Scientist: The surface our minibinder covers is a strand and neighbouring helices of a RelE/ParE family toxin from Acidobacteriota, a type II toxin-antitoxin protein.

The target sequence is MTWPTDAPDLPKRYLTRSVANMAYLIEFADRAARDLEALYVEKNAAESQAASRWYNGLEEAVYALANYPRRCPVATEARKLRRELRHLLYGKKPHVYRVIYEVDESRQTVWVLTVRHGARRKLKAADVK

The starting binder is MSIEEFKAEMRKLLEDGKIEEAFELLSDKKDSVKDKKIKFKLNRLIRRVKPYADGIISLDSVEKYIR

What is that surface like?

Colleague: It mixes acidic side chains, including Glu37 and Glu59, with aromatic ones such as Phe28, Tyr40 and Tyr63. The binder meets it with helices 3 and 4 and the loop between them. Every structure and outcome here is computed, not measured, and comes from comparing predicted interfaces. Each step is judged against the parent, the best design so far.

Scientist: What does the substitution R48K do in helix 3?

Colleague: It scores far below the parent. Arg48 forms a salt bridge with the target's Glu59, whereas the lysine variant has no reliable predicted placement. Both are positive, so charge alone doesn't explain it.

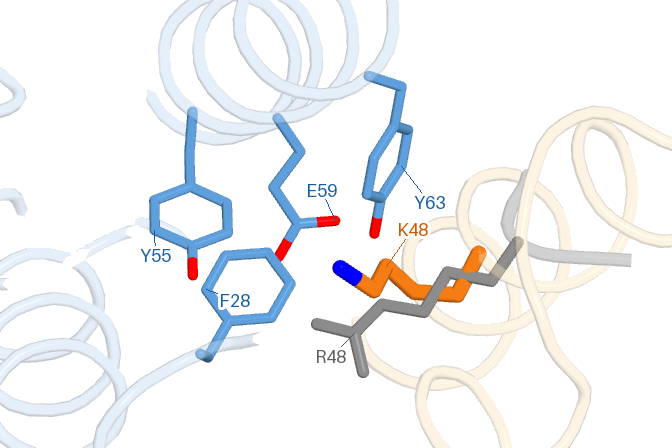
R48K on the parent's pose near target Glu59, with the old side chain gray, the new orange and target residues blue. In every panel, a dashed line is a polar contact in that particular model; some don't hold up in repeat predictions, and the text doesn't count them.

Scientist: And G55A in the loop, with S61Y in helix 4?

Colleague: That pair scores far below the parent. Gly55 only grazes the target's Leu25, and Ser61 its Phe28. With both enlarged, no dependable pose emerges, and either could be responsible.

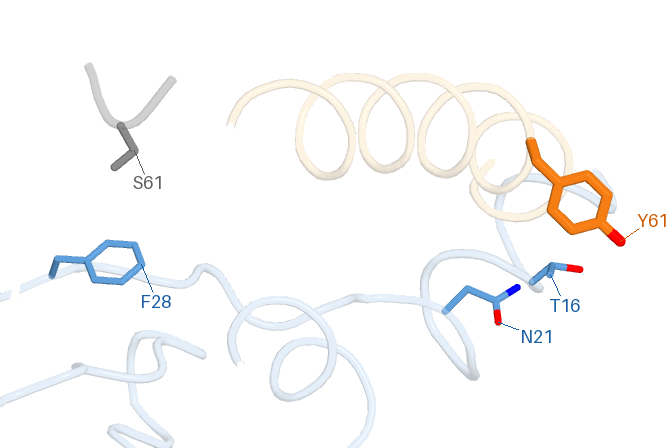
S61Y on the parent's pose, near target Phe28.

Scientist: What about R47Y, I57R and Y65N together?

Colleague: They score about level with the parent, which stays. In a different pose, Tyr47 lies against the target's Asn56, Glu59, Glu60 and Tyr63, where Arg47 reached only Asn56. But position 57 loses the target's Tyr63, and position 65 its Ala33 and Glu37. The gains and losses may cancel.

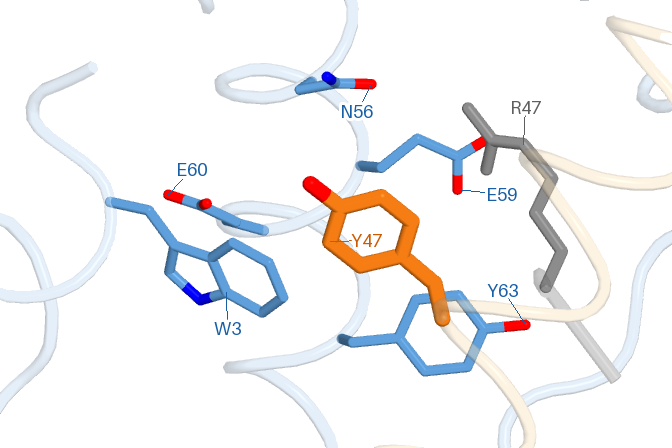
R47Y in the new pose, with target Asn56, Glu59, Glu60 and Tyr63.

Scientist: How does S61P fare?

Colleague: Far below the parent. Serine's light touch on target Phe28 gives way to an uncertain placement of the whole binder. Proline lacks a backbone amide hydrogen and may distort helix 4.

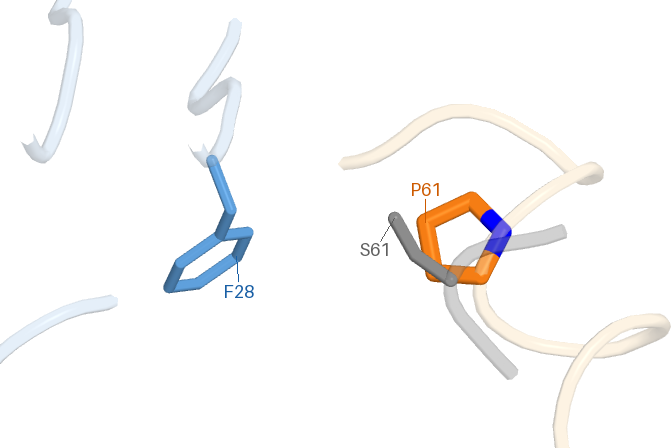
S61P beside target Phe28.

Scientist: Take F40N with R44V, both in helix 3.

Colleague: The variant scores below the parent. Phe40 rests on the target's Ala46, while Arg44 pairs with its Glu37 and Glu59 and leans on Tyr40. The smaller, uncharged replacements yield no trustworthy pose, perhaps because nothing here makes up for those contacts.

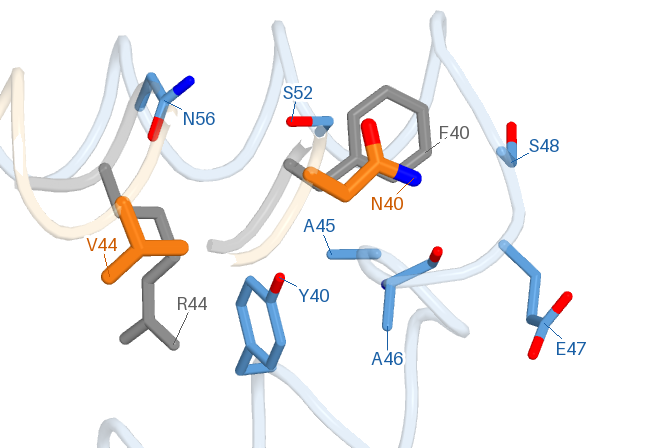
F40N and R44V on the parent's pose, near target Tyr40 and Ala46.

Scientist: What happens with S61F?

Colleague: It scores far above the parent and is carried forward. Phenylalanine packs against the target's Phe28, which serine hardly reached. Burying two aromatic rings together plausibly outweighs the hydrogen bond that binder Lys64 loses to Phe28's backbone. Tyrosine here fared differently, but it carries a hydroxyl and came with G55A.

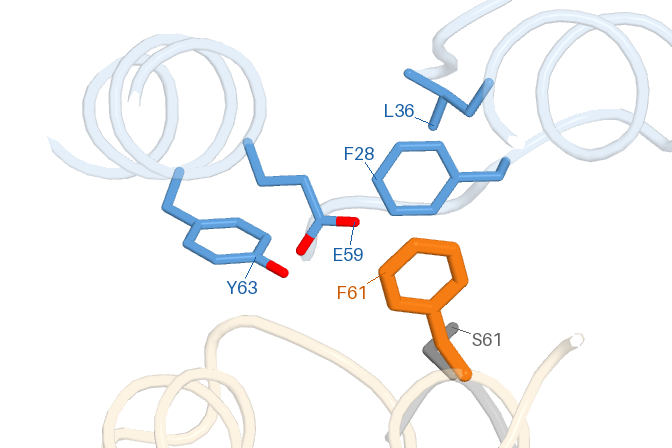
S61F with target Phe28, Leu36, Glu59 and Tyr63.

Scientist: And R48M with Y65W?

Colleague: Together they score far below the new parent, with no convincing pose. Methionine cannot reproduce Arg48's salt bridge to target Glu59, and tryptophan is bulkier than the Tyr65 lying on target Ala33 and Glu37. Their effects can't be separated.

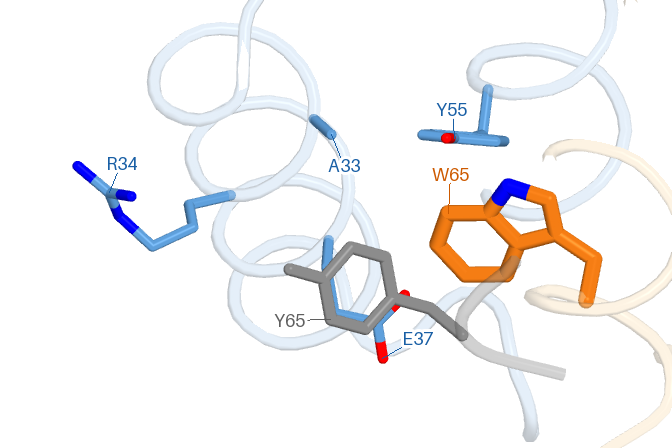
Y65W on the parent's pose, near target Ala33 and Glu37.

Scientist: How about K29Y in helix 2, with F40Y and Y65L?

Colleague: This step lands far below the parent. Lys29 has no lasting target contact, but Phe40 covers the target from Ala46 to Gln49, plus Ser52, and Tyr65 meets Ala33 and Glu37. Disturbing either patch could explain why the placement becomes unreliable.

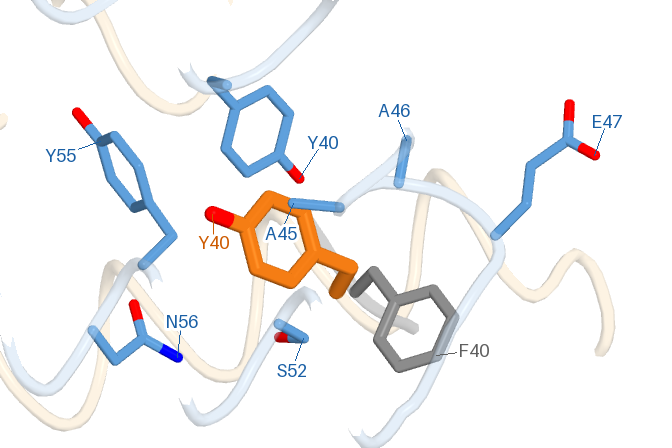
F40Y on the parent's pose, near target Ala46, Glu47 and Ser52.

Scientist: What does F40W do alone?

Colleague: It scores below the parent. Tryptophan hydrogen-bonds to the backbone of target Ala46 and keeps Gln49 and Ser52, but loses phenylalanine's packing on Glu47 and Ser48. The larger ring may fit less well, even though binder Phe61 now reaches target Leu36.

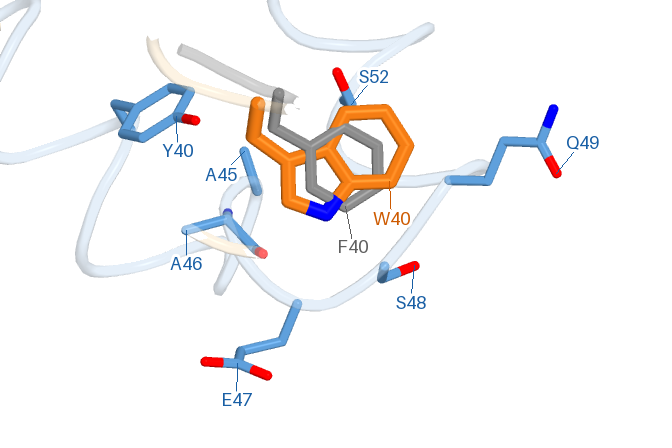
F40W with target Ala46, Glu47, Ser48, Gln49 and Ser52.

Scientist: Suppose F40N and R44V come with D60S in helix 4.

Colleague: The trio scores far above the parent and replaces it. The pose shifts: Asn40 trades phenylalanine's patch for the target's Val41, and Val44 keeps target Tyr40 while binder Lys41 takes over the salt bridge to Glu37. Ser60 hydrogen-bonds to target Glu27, which the uninvolved Asp60 may have repelled. Binder Lys37 lets go of target Glu47, and Arg47 of Asn56. The same helix 3 pair lost earlier, without Phe61 or Ser60, so context seems to matter, and no single substitution gets the credit.

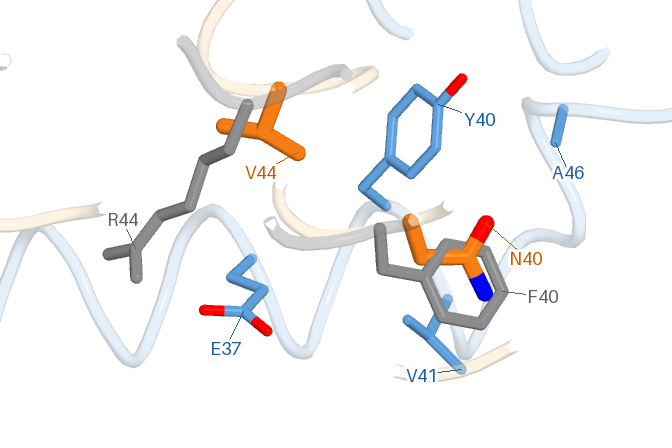
F40N and R44V in the new pose, with target Glu37, Tyr40 and Val41.

Scientist: What about I56E in the loop?

Colleague: It scores far below the parent, and the pose is no longer well defined. Ile56 makes a backbone-to-backbone hydrogen bond with the target's Ile26 and nestles against Ile26 and Tyr63. Burying a charge among those hydrophobic groups is probably costly.

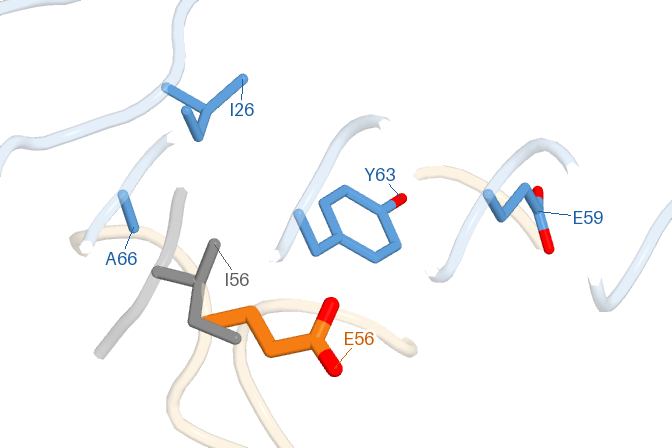
I56E on the parent's pose, near target Ile26 and Tyr63.

Scientist: And E20D and F23L in helix 2, with K36D in helix 3?

Colleague: Those score below the parent. Positions 20 and 23 stay off the target, while Asp36 loses lysine's salt bridge to target Glu47. That charge reversal is a likely cause, though helix 2 could suffer too. A new hydrogen bond from binder Asn43 to target Tyr40 doesn't compensate.

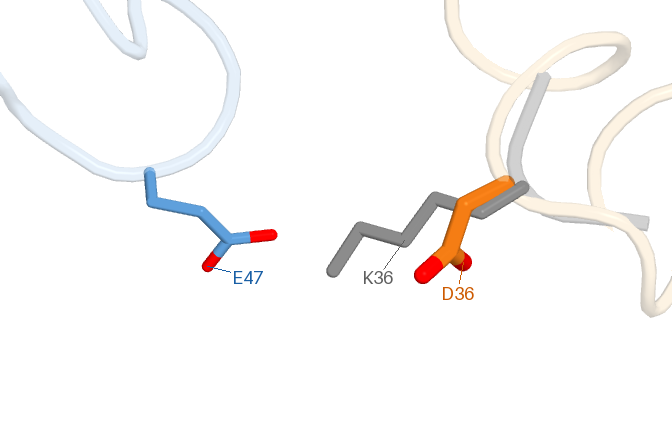
K36D near target Glu47.

Scientist: How do I57S and K64Y fare?

Colleague: Far below the parent, without a credible pose. In this parent, Ile57 sits against the target's Ile26 and Tyr63, and Lys64 bonds to its Phe28 backbone and pairs with Asp30. Hydrophobic bulk and a positive charge go together, so either loss may matter.

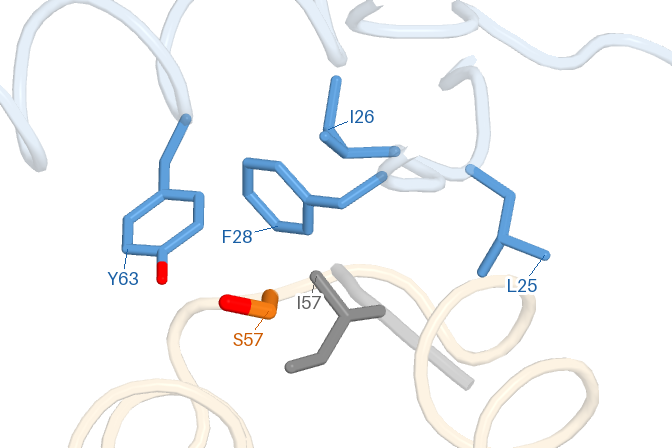
I57S on the parent's pose, near target Ile26 and Tyr63.

Scientist: What does R48T do?

Colleague: The score is essentially unchanged, so the parent stays. Threonine gives up arginine's salt bridge to target Glu59 and hydrogen bond to Tyr63. Binder Ile57 also leaves target Ile26, and Ser60 leaves Glu27, but Phe61 gains packing on target Phe28 and Ala33, and Lys64 on Asp30. In this parent, the arginine appears dispensable.

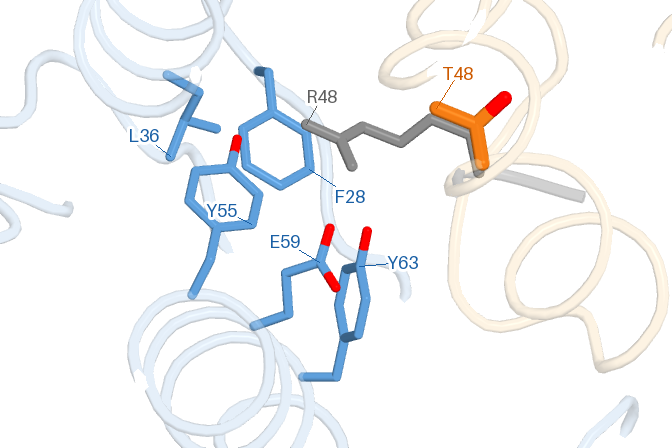
R48T with target Tyr55, Glu59 and Tyr63.

Scientist: And Y52W in helix 3?

Colleague: It scores below the parent. Neither ring touches the target consistently, so the contacts offer no explanation.

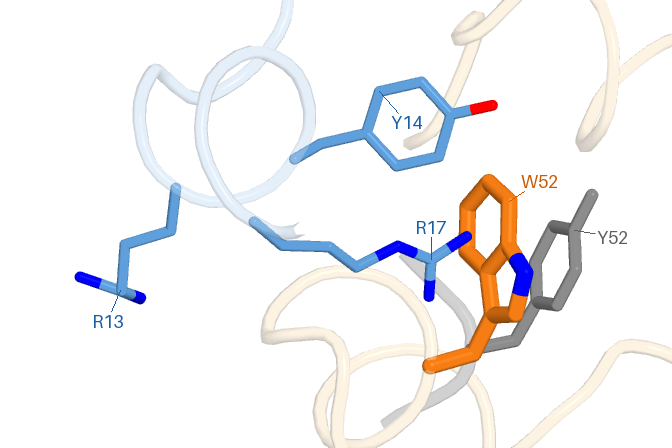
Y52W with target Arg13, Tyr14 and Arg17.

Scientist: What about its neighbour, P51A?

Colleague: That scores above the parent and is kept. Alanine rests on target Tyr63 as proline did, but the pose shifts. Binder Lys37 gains the target's Ala46 and Glu47, and Asn40 leaves Val41 to hydrogen-bond with Ala46's backbone, while binder Lys41 loses Glu37. Removing proline may let helix 3 settle more favorably.

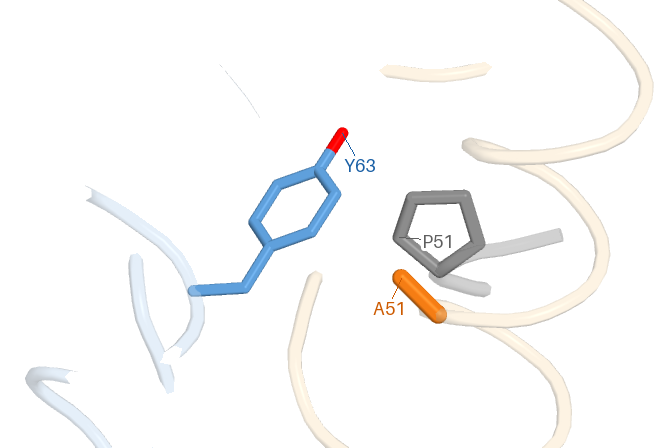
P51A beside target Tyr63.

Scientist: How about K64R with Y65M in helix 4?

Colleague: The pair scores above the parent and is adopted. Lys64 paired only with target Asp30, whereas arginine's broad charged group bridges Asp30 and Glu37 and its side chain lies on Ala33. Position 65 has no stable contact before or after, so arginine is the likelier contributor, though it isn't tested alone. Binder Lys36 gains packing on target Glu47 and Asn40 a bond to Ala45's backbone, while Val44 leaves target Tyr40 and Arg48 loses a hydrogen bond to Tyr55.

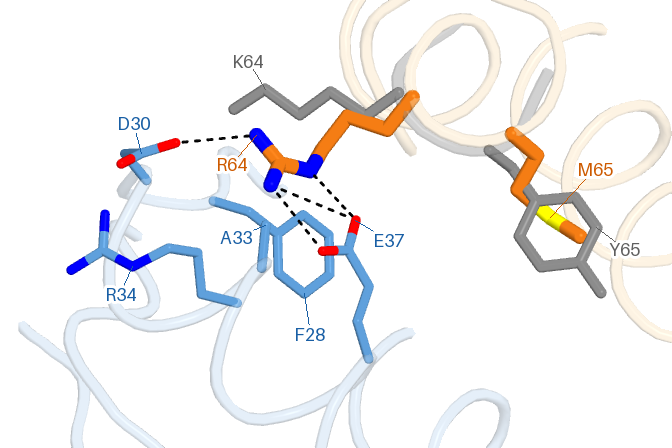
K64R and Y65M with target Asp30, Ala33 and Glu37.

Scientist: Which design comes out best overall?

Colleague: That one, carrying F40N, R44V, P51A, D60S, S61F, K64R and Y65M. It scores far above the start, with a confidently predicted interface.

Its sequence is MSIEEFKAEMRKLLEDGKIEEAFELLSDKKDSVKDKKIKNKLNVLIRRVKAYADGIISLSFVERMIR

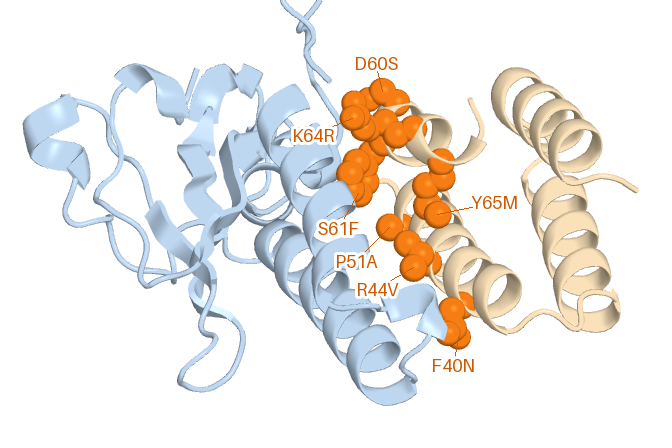
The whole final complex, with the target pale blue, the binder pale orange and side chains that differ from the start as orange spheres.

Scientist: So what does this target want from a binder?

Colleague: The predictions favor a hydrophobic centre flanked by positive charge. Binder Phe61 covers the target's Phe28 and Leu36. Ala51, Ile56 and Ile57 gather around target Tyr63, with Ile56 also bonding to Ile26's backbone. Around them, binder Arg64 meets target Asp30 and Glu37, Lys36 and Lys37 meet Glu47, Arg47 meets Glu60, and Arg48 meets Glu59, although threonine did about as well at 48 in one parent. With Phe61 and Ser60 present, smaller residues suit 40 and 44: asparagine for the backbone of target Ala45 and Ala46, and valine against Tyr55.

The predictions disfavor proline at binder positions 51 and 61, glutamate at 56, tryptophan at 40 or 52 and, in the starting design, lysine at 48. Aspartate at 36 and loss of the positive charge at 64 also look risky, though both appear only alongside other substitutions.